Client: An exposed phenylalanine sits on a helix of my target, the Rx N-terminal domain-containing protein from Poaceae. What suits the surface around it?

Target: MDQGMELRGCVCRIKSSALELLSMEEDLVTDLDDDLCDLVRRDLQLKATFLYIDLSRVIAHNECEERREEITLLANDFFYFMDELGDAVASRSVSVVKVCYGNTARALRKVVAAIAPAAAA

Starting minibinder: MDWEAEIKERFYSALIGLLKELRKMADKNGDDEFYDVLEEAIEVLEGGGSAESLKEVIKAIKRYMRKNDDFPKPLRSVLVALEARLHEVE

Backbone model:
């Protein structure tokens, strides 16, 4: 019961962070000066670290080895695209940011779908 | 086995990094109140972050946000991170 509550907390935070990230496209394509760009990149880095921590816990507590491997692959794909997104923001190219954001968003949705319980208790 | 400790260090580094960028912005804007709040937050985190110190920093950030409707949006990420740290320390 207590482990289930902590795991639900991790899943809840992942979903909340995902909703925030999925709403951020306009913040990332706005014409930013150097200071705002650095701030946005640091914010993305912190959000990624949050997700890494909570995803690691969700993966570690999954009893099914195949599910652990699946979620791990999806999470690694997401973090790869998060790195690419950070670089794209630094480039200040709207078209590159939009492509990278789309890839990141798509990968994030797969992660969220994979961590949803198939059957709630 | 040290993965949890390493992940927590990455968390602190990211949070302190964001706080330092916000402090730089406060300095450039001449916002002494914001600068002082951010300085205290950085100092608390670098000093280990007792529950009492974290509570006081969280209160100061919330007060700043109530007084300043135009606060930088990443300050919300800071608040979430500090509350997560407080939860772990308590």
């Amino acid at each position: 019961m207590d482990q289930g509550m902590e795991l639900r907390g991790c899943v809840c935070r992942i979903k909340s962070s995902a909703l925030e990230l999925l709403s951020m496209e306009e913040d990332l394509v706005t014409d930013l000066d150097d200071d705002l760009c650095d701030l946005v990149r640091r914010d993305l880095q912190l959000k990624a670290t949050f997700l890494y921590i909570d995803l690691s816990r969700v993966i570690a507590h999954n009893e099914c080895e195949e599910r652990r491997e699946e979620i791990t692959l999806l999470a690694n794909d997401f973090f790869y695209f998060m790195d690419e997104l950070g670089d794209a923001v630094a480039s200040r190219s709207v078209s590159v940011v939009k492509v990278c954001y789309g890839n990141t968003a798509r990968a994030l949705r797969k992660v969220v779908a994979a961590i949803a319980p198939a059957a709630a208790a | 086995m040290d993965w949890e400790a390493e992940i927590k260090e990455r968390f602190y580094s990211a949070l302190i990094g964001l706080l330092k960028e916000l402090r730089k912005m406060a300095d450039k804007n001449g916002d002494d109140e914001f600068y002082d709040v951010l300085e205290e937050a950085i100092e608390v985190l670098e000093g280990g972050g007792s529950a009492e110190s974290l509570k006081e920093v969280i209160k100061a950030i919330k007060r700043y946000m109530r007084k300043n409707d135009d606060f930088p949006k990443p300050l919300r990420s800071v608040l979430v991170a500090l509350e997560a740290r407080l939860h772990e320390v308590e």

Consultant: That residue, F50, lies in a hydrophobic strip with L39, L46 and I53, bordered by charges such as D35, D43 and K47. The binder meets it with helices 1 and 4. All structures and binding changes here are a model's predictions, not measurements. Each variant builds on the baseline, the best design so far, and is compared with it.

Client: What does S77D do on binder helix 4?

Consultant: It ranks better and becomes the baseline. Serine hydrogen-bonds to target D43 and K47, whereas aspartate forms a salt bridge with K47. That pairing apparently outweighs the nearby negative charges of target E20 and D43, and the loss of binder E88's bridge to target R57.

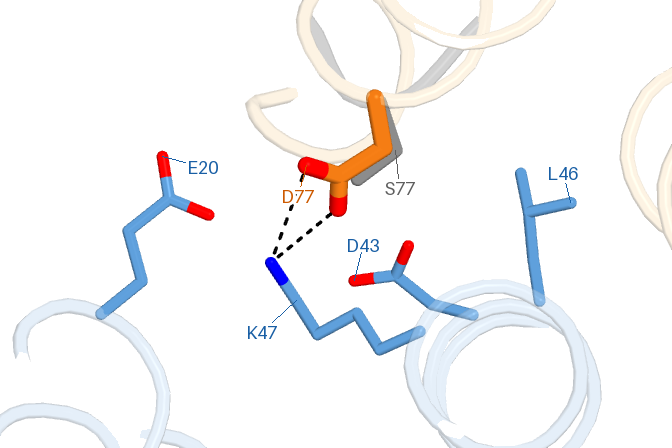
S77D beside target E20, D43, L46 and K47, with the old side chain gray, the new one orange and target residues blue. These views use one predicted model apiece and draw its polar contacts as dashes; the text counts only contacts that most of the models share.

Client: And E88F, near that helix's end?

Consultant: The variant ranks worse. Phenylalanine reaches target I53 where glutamate has no lasting contact, but binder L15 loses target L46 and L18 loses D43. The peripheral gain may cost packing at the center.

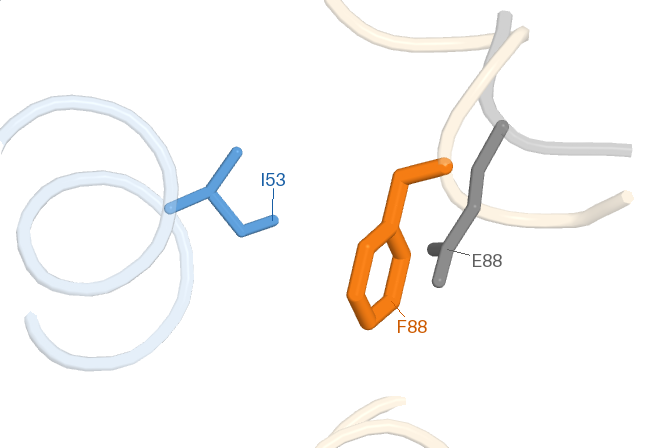
E88F near target I53, with the old binder overlaid on the new pose.

Client: How about I7V/F11L/A81K?

Consultant: Together they rank worse. On helix 1, valine keeps target I53 but loses Y52, and leucine retains only F50 from phenylalanine's spread across L46, T49, F50 and I53. Binder K81 bridges to target E20 but sits near the like-charged K47. Thinner hydrophobic coverage is a plausible cause, though no edit is isolated.

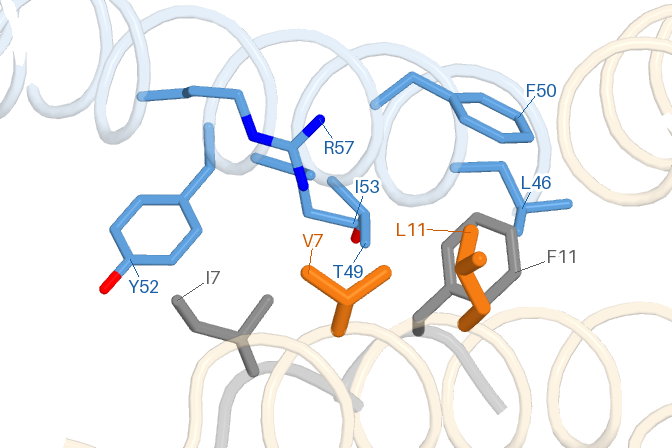
F11L and I7V with target L46, T49, F50, Y52, I53 and R57.

Client: What about W3K/R10Y, early in helix 1?

Consultant: This pair also ranks worse. Tyrosine settles against target T49, which arginine only grazes, but lysine gives up tryptophan's contact with target Y52. The lost aromatic packing may matter more.

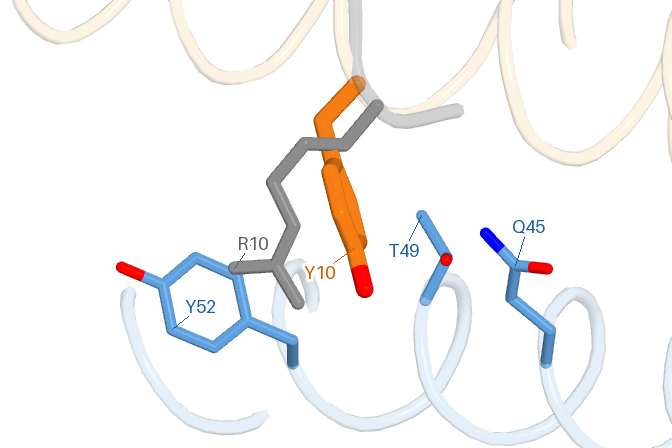
R10Y with target Q45, T49 and Y52.

Client: Farther along, L22E?

Consultant: It ranks far worse. Leucine rests against target L39, and with glutamate the model finds no reliable binding arrangement. A charge probably fits badly against that hydrophobic side chain.

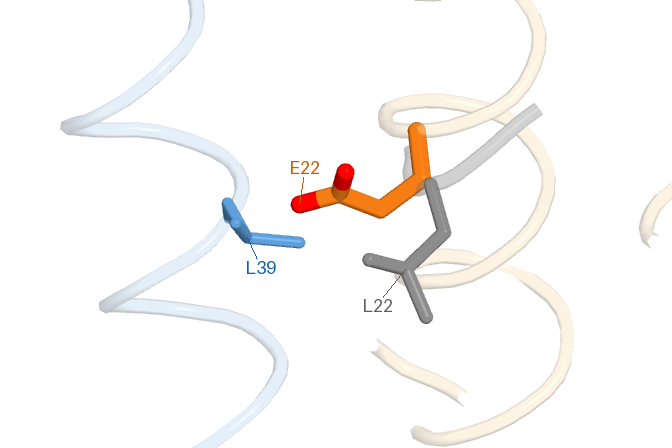
L22E near target L39, with the variant overlaid on the earlier pose.

Client: What happens with G17D/D77G?

Consultant: The result ranks far worse. Position 17 only skims target R42 either way. Glycine at 77 removes the bridge to target K47, and binder L18 and A81 lose L39 and L46 respectively. Glycine may also loosen helix 4, but the two edits can't be separated.

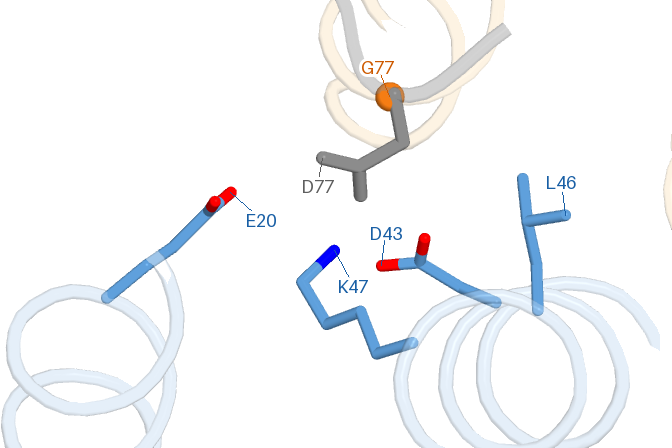
D77G with target E20, D43, L46 and K47.

Client: And E21A/D77L?

Consultant: That ranks worse. Alanine removes a negative charge beside target D38 while still touching L39. Leucine lies against target L46, K47 and F50 but cannot form aspartate's salt bridge, and hydrophobic contact seems a poor substitute.

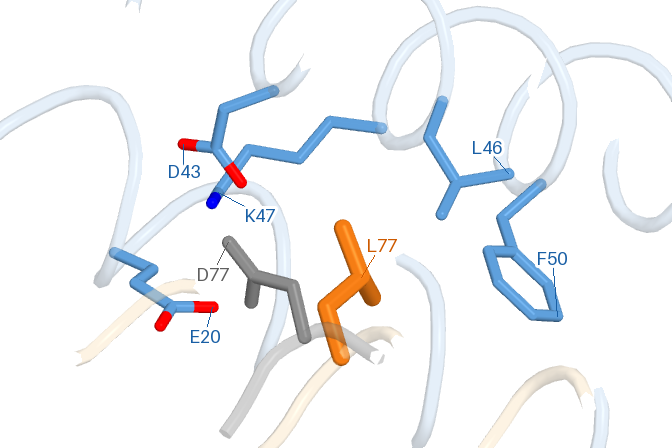
D77L with target E20, D43, L46, K47 and F50.

Client: Suppose the edits are E21A/M25R/A84M?

Consultant: This variant ranks better, and all three carry forward. Alanine again removes the like charge by target D38. Arginine leans on target L36, which methionine hardly reaches, while M84 keeps alanine's contact with F50. Binder D77 also gains contact with D43 and F50. A more positive helix 1 plausibly suits the target's acidic edge, though the credit belongs to the set.

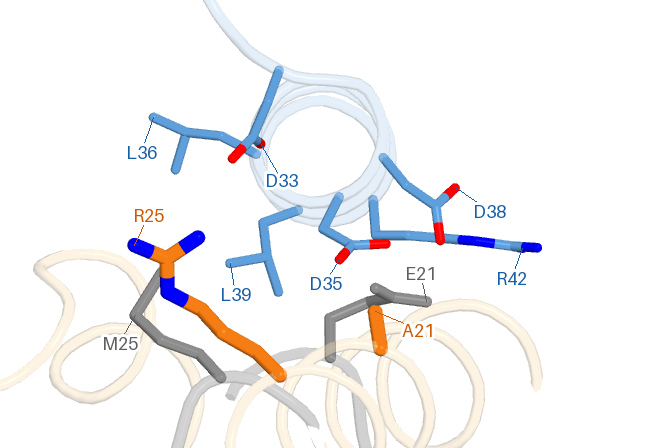
E21A and M25R with target D33, D35, L36, D38, L39 and R42.

Client: What comes of M1N/L15D?

Consultant: It ranks far worse, with no dependable pose. Binder M1 is in a loop without a consistent target contact, whereas L15 sits against target L46. Burying aspartate there is the likelier problem.

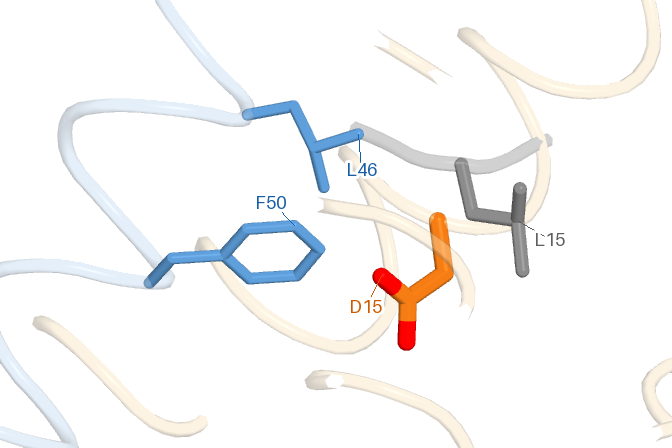
L15D with target L46 and F50.

Client: How does D77E fare?

Consultant: Far worse in the ranking, despite keeping the charge. Glutamate still bridges to target K47 but loses aspartate's packing against D43 and F50. Binder A81 also leaves L46, and W3 leaves S56. The extra methylene seems to spoil a close fit, so length appears to matter alongside charge.

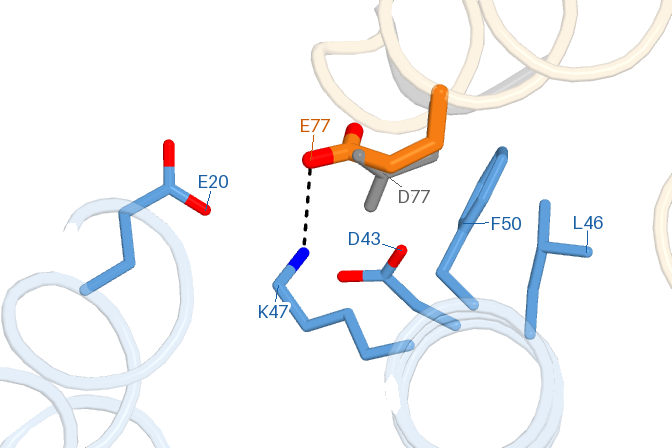
D77E with target E20, D43, L46, K47 and F50.

Client: And K28L/V80I/A81E?

Consultant: The combination ranks far worse. Leucine drops the salt bridge to target D35, isoleucine loses valine's contact with F50, and glutamate trades L46 for a place near the like-charged D54. The binder shifts, and D77 loses its packing. Any of these could contribute.

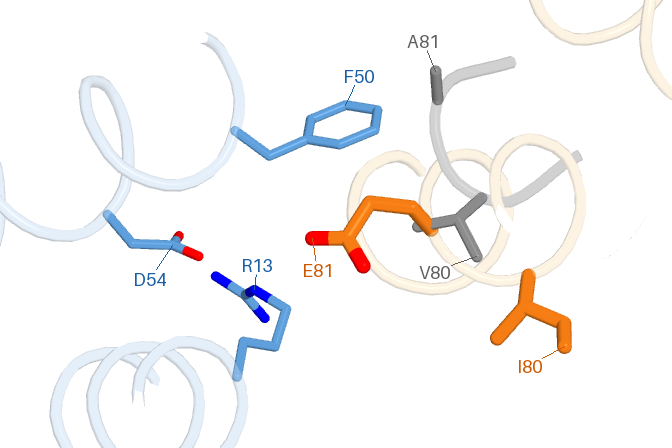
A81E and V80I with target R13, F50 and D54, the old binder overlaid on the new pose.

Client: What about L18F/K28R/A81H?

Consultant: These rank far worse too. Phenylalanine adds target D43 and L46 to leucine's L39 and R42, arginine preserves the D35 bridge, and histidine gains a hydrogen bond to E20 while leaving L46. However, binder I7 comes off Y52, and D77 stops packing against D43 and K47. The added bulk may disturb how both helices sit.

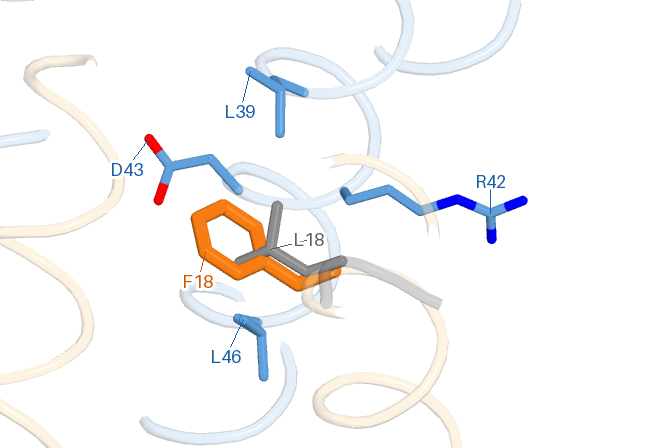
L18F with target L39, R42, D43 and L46.

Client: What is the effect of R10L/R76K?

Consultant: The pair ranks better and joins the baseline. Leucine just brushes target T49, as arginine does, and lysine comes into faint contact with E20. Elsewhere, binder V80 and M84 gain target R13, while A81 loses F50. The edited residues' own contacts don't explain the improvement.

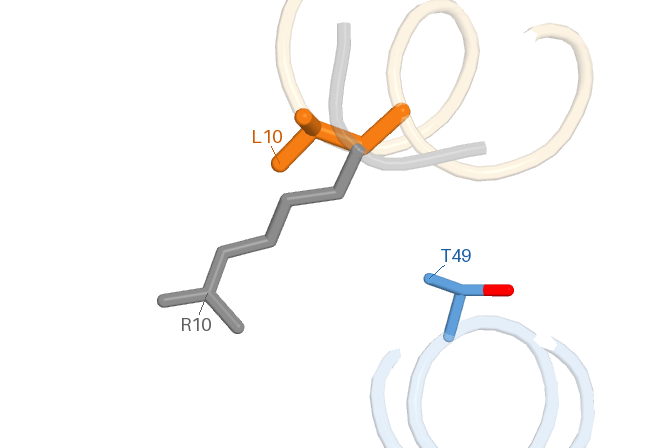
R10L with target T49.

Client: And P74A, on helix 4?

Consultant: The ranking is essentially unchanged, so proline stays. Both residues touch target D43, suggesting the ring isn't needed for that contact.

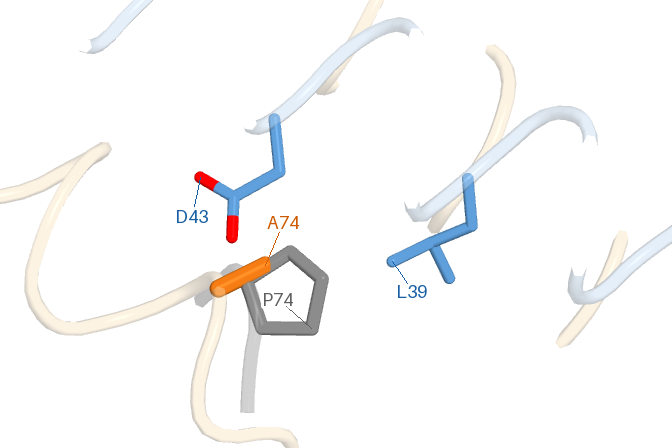
P74A with target L39 and D43.

Client: What does H87E do?

Consultant: It ranks about level and isn't kept. Glutamate forms a salt bridge with target R13 where histidine has no regular partner. At the rim, pairing the charges may only repay the cost of displacing water.

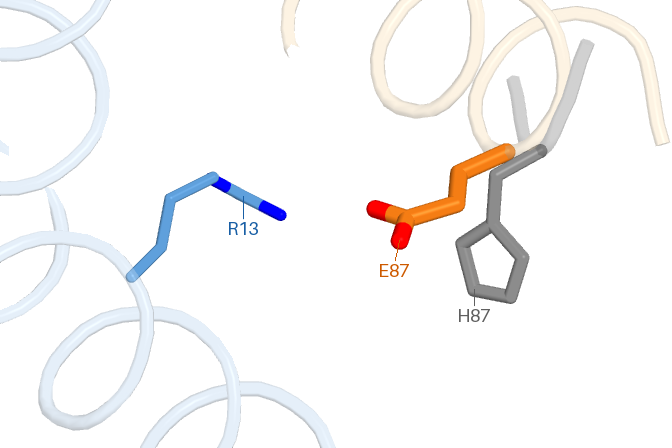
H87E with target R13.

Client: How about E6I/L22I?

Consultant: It roughly ties with the baseline, which stays. Position 6 has no persistent target contact either way, and isoleucine at 22 covers target L39 as leucine does. Given L22E, hydrophobic character seems more important there than exact shape.

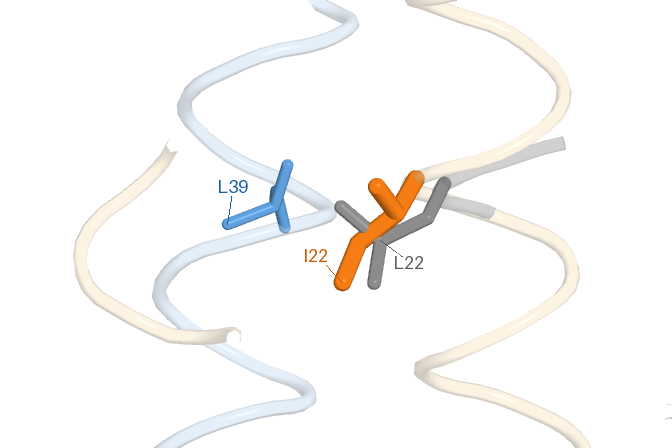
L22I with target L39.

Client: And A21V/R25Q/K28H?

Consultant: That variant ranks worse. Valine makes fuller contact with target D38 and L39, but glutamine loosens arginine's hold on L36, and histidine loses the D35 bridge. Removing two positive charges by an acidic patch is a reasonable suspect.

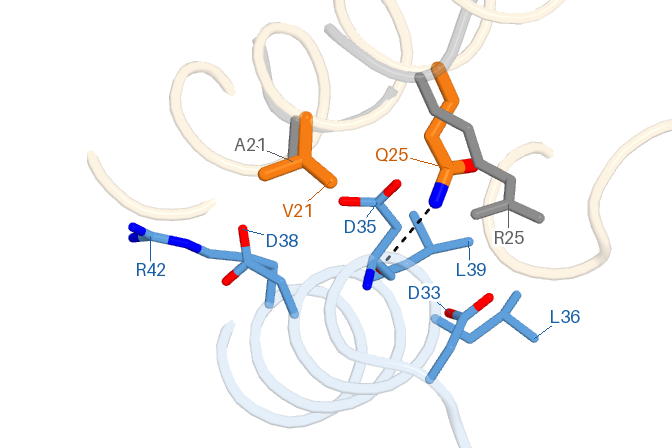
A21V and R25Q with target D33, D35, L36, D38, L39 and R42.

Client: Which design comes out best overall?

Consultant: The one carrying R10L/E21A/M25R/R76K/S77D/A84M. It ranks far better than the start, and its interface is predicted with confidence.

Final design: MDWEAEIKELFYSALIGLLKALRKRADKNGDDEFYDVLEEAIEVLEGGGSAESLKEVIKAIKRYMRKNDDFPKPLKDVLVALEMRLHEVE

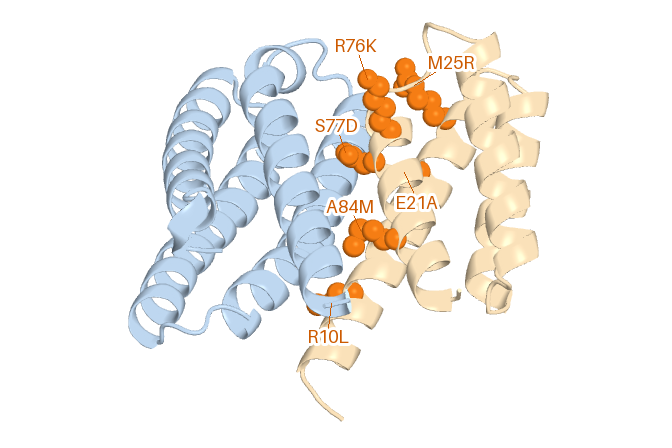
The final complex, with the target pale blue, the binder pale orange and side chains that differ from the start as orange spheres.

Client: So what does this target want from a binder?

Consultant: The predictions favor hydrophobic coverage of its strip. On binder helix 1, W3 and I7 meet target Y52, F11 spans L46 to I53, A14 and L15 cover L46, and leucine or isoleucine at 22 meets L39. On helix 4, V80 and M84 lie against target F50 and R13, with little A81 against L46.

Around that strip, they favor aspartate at binder 77 facing target K47, with glutamate a poor replacement. Toward the acidic edge, the best design has neutral A21, R25 against target L36, and K28 and K73 bridging to D35 and D27.

They disfavor acidic residues at binder 22 and probably 15. Smaller residues at 7 and 11, larger ones at 81 and loss of the charge at 28 also look unwise, though each appears only alongside other edits. An extra contact at the rim brings no predicted gain by itself, so preserve the central fit first.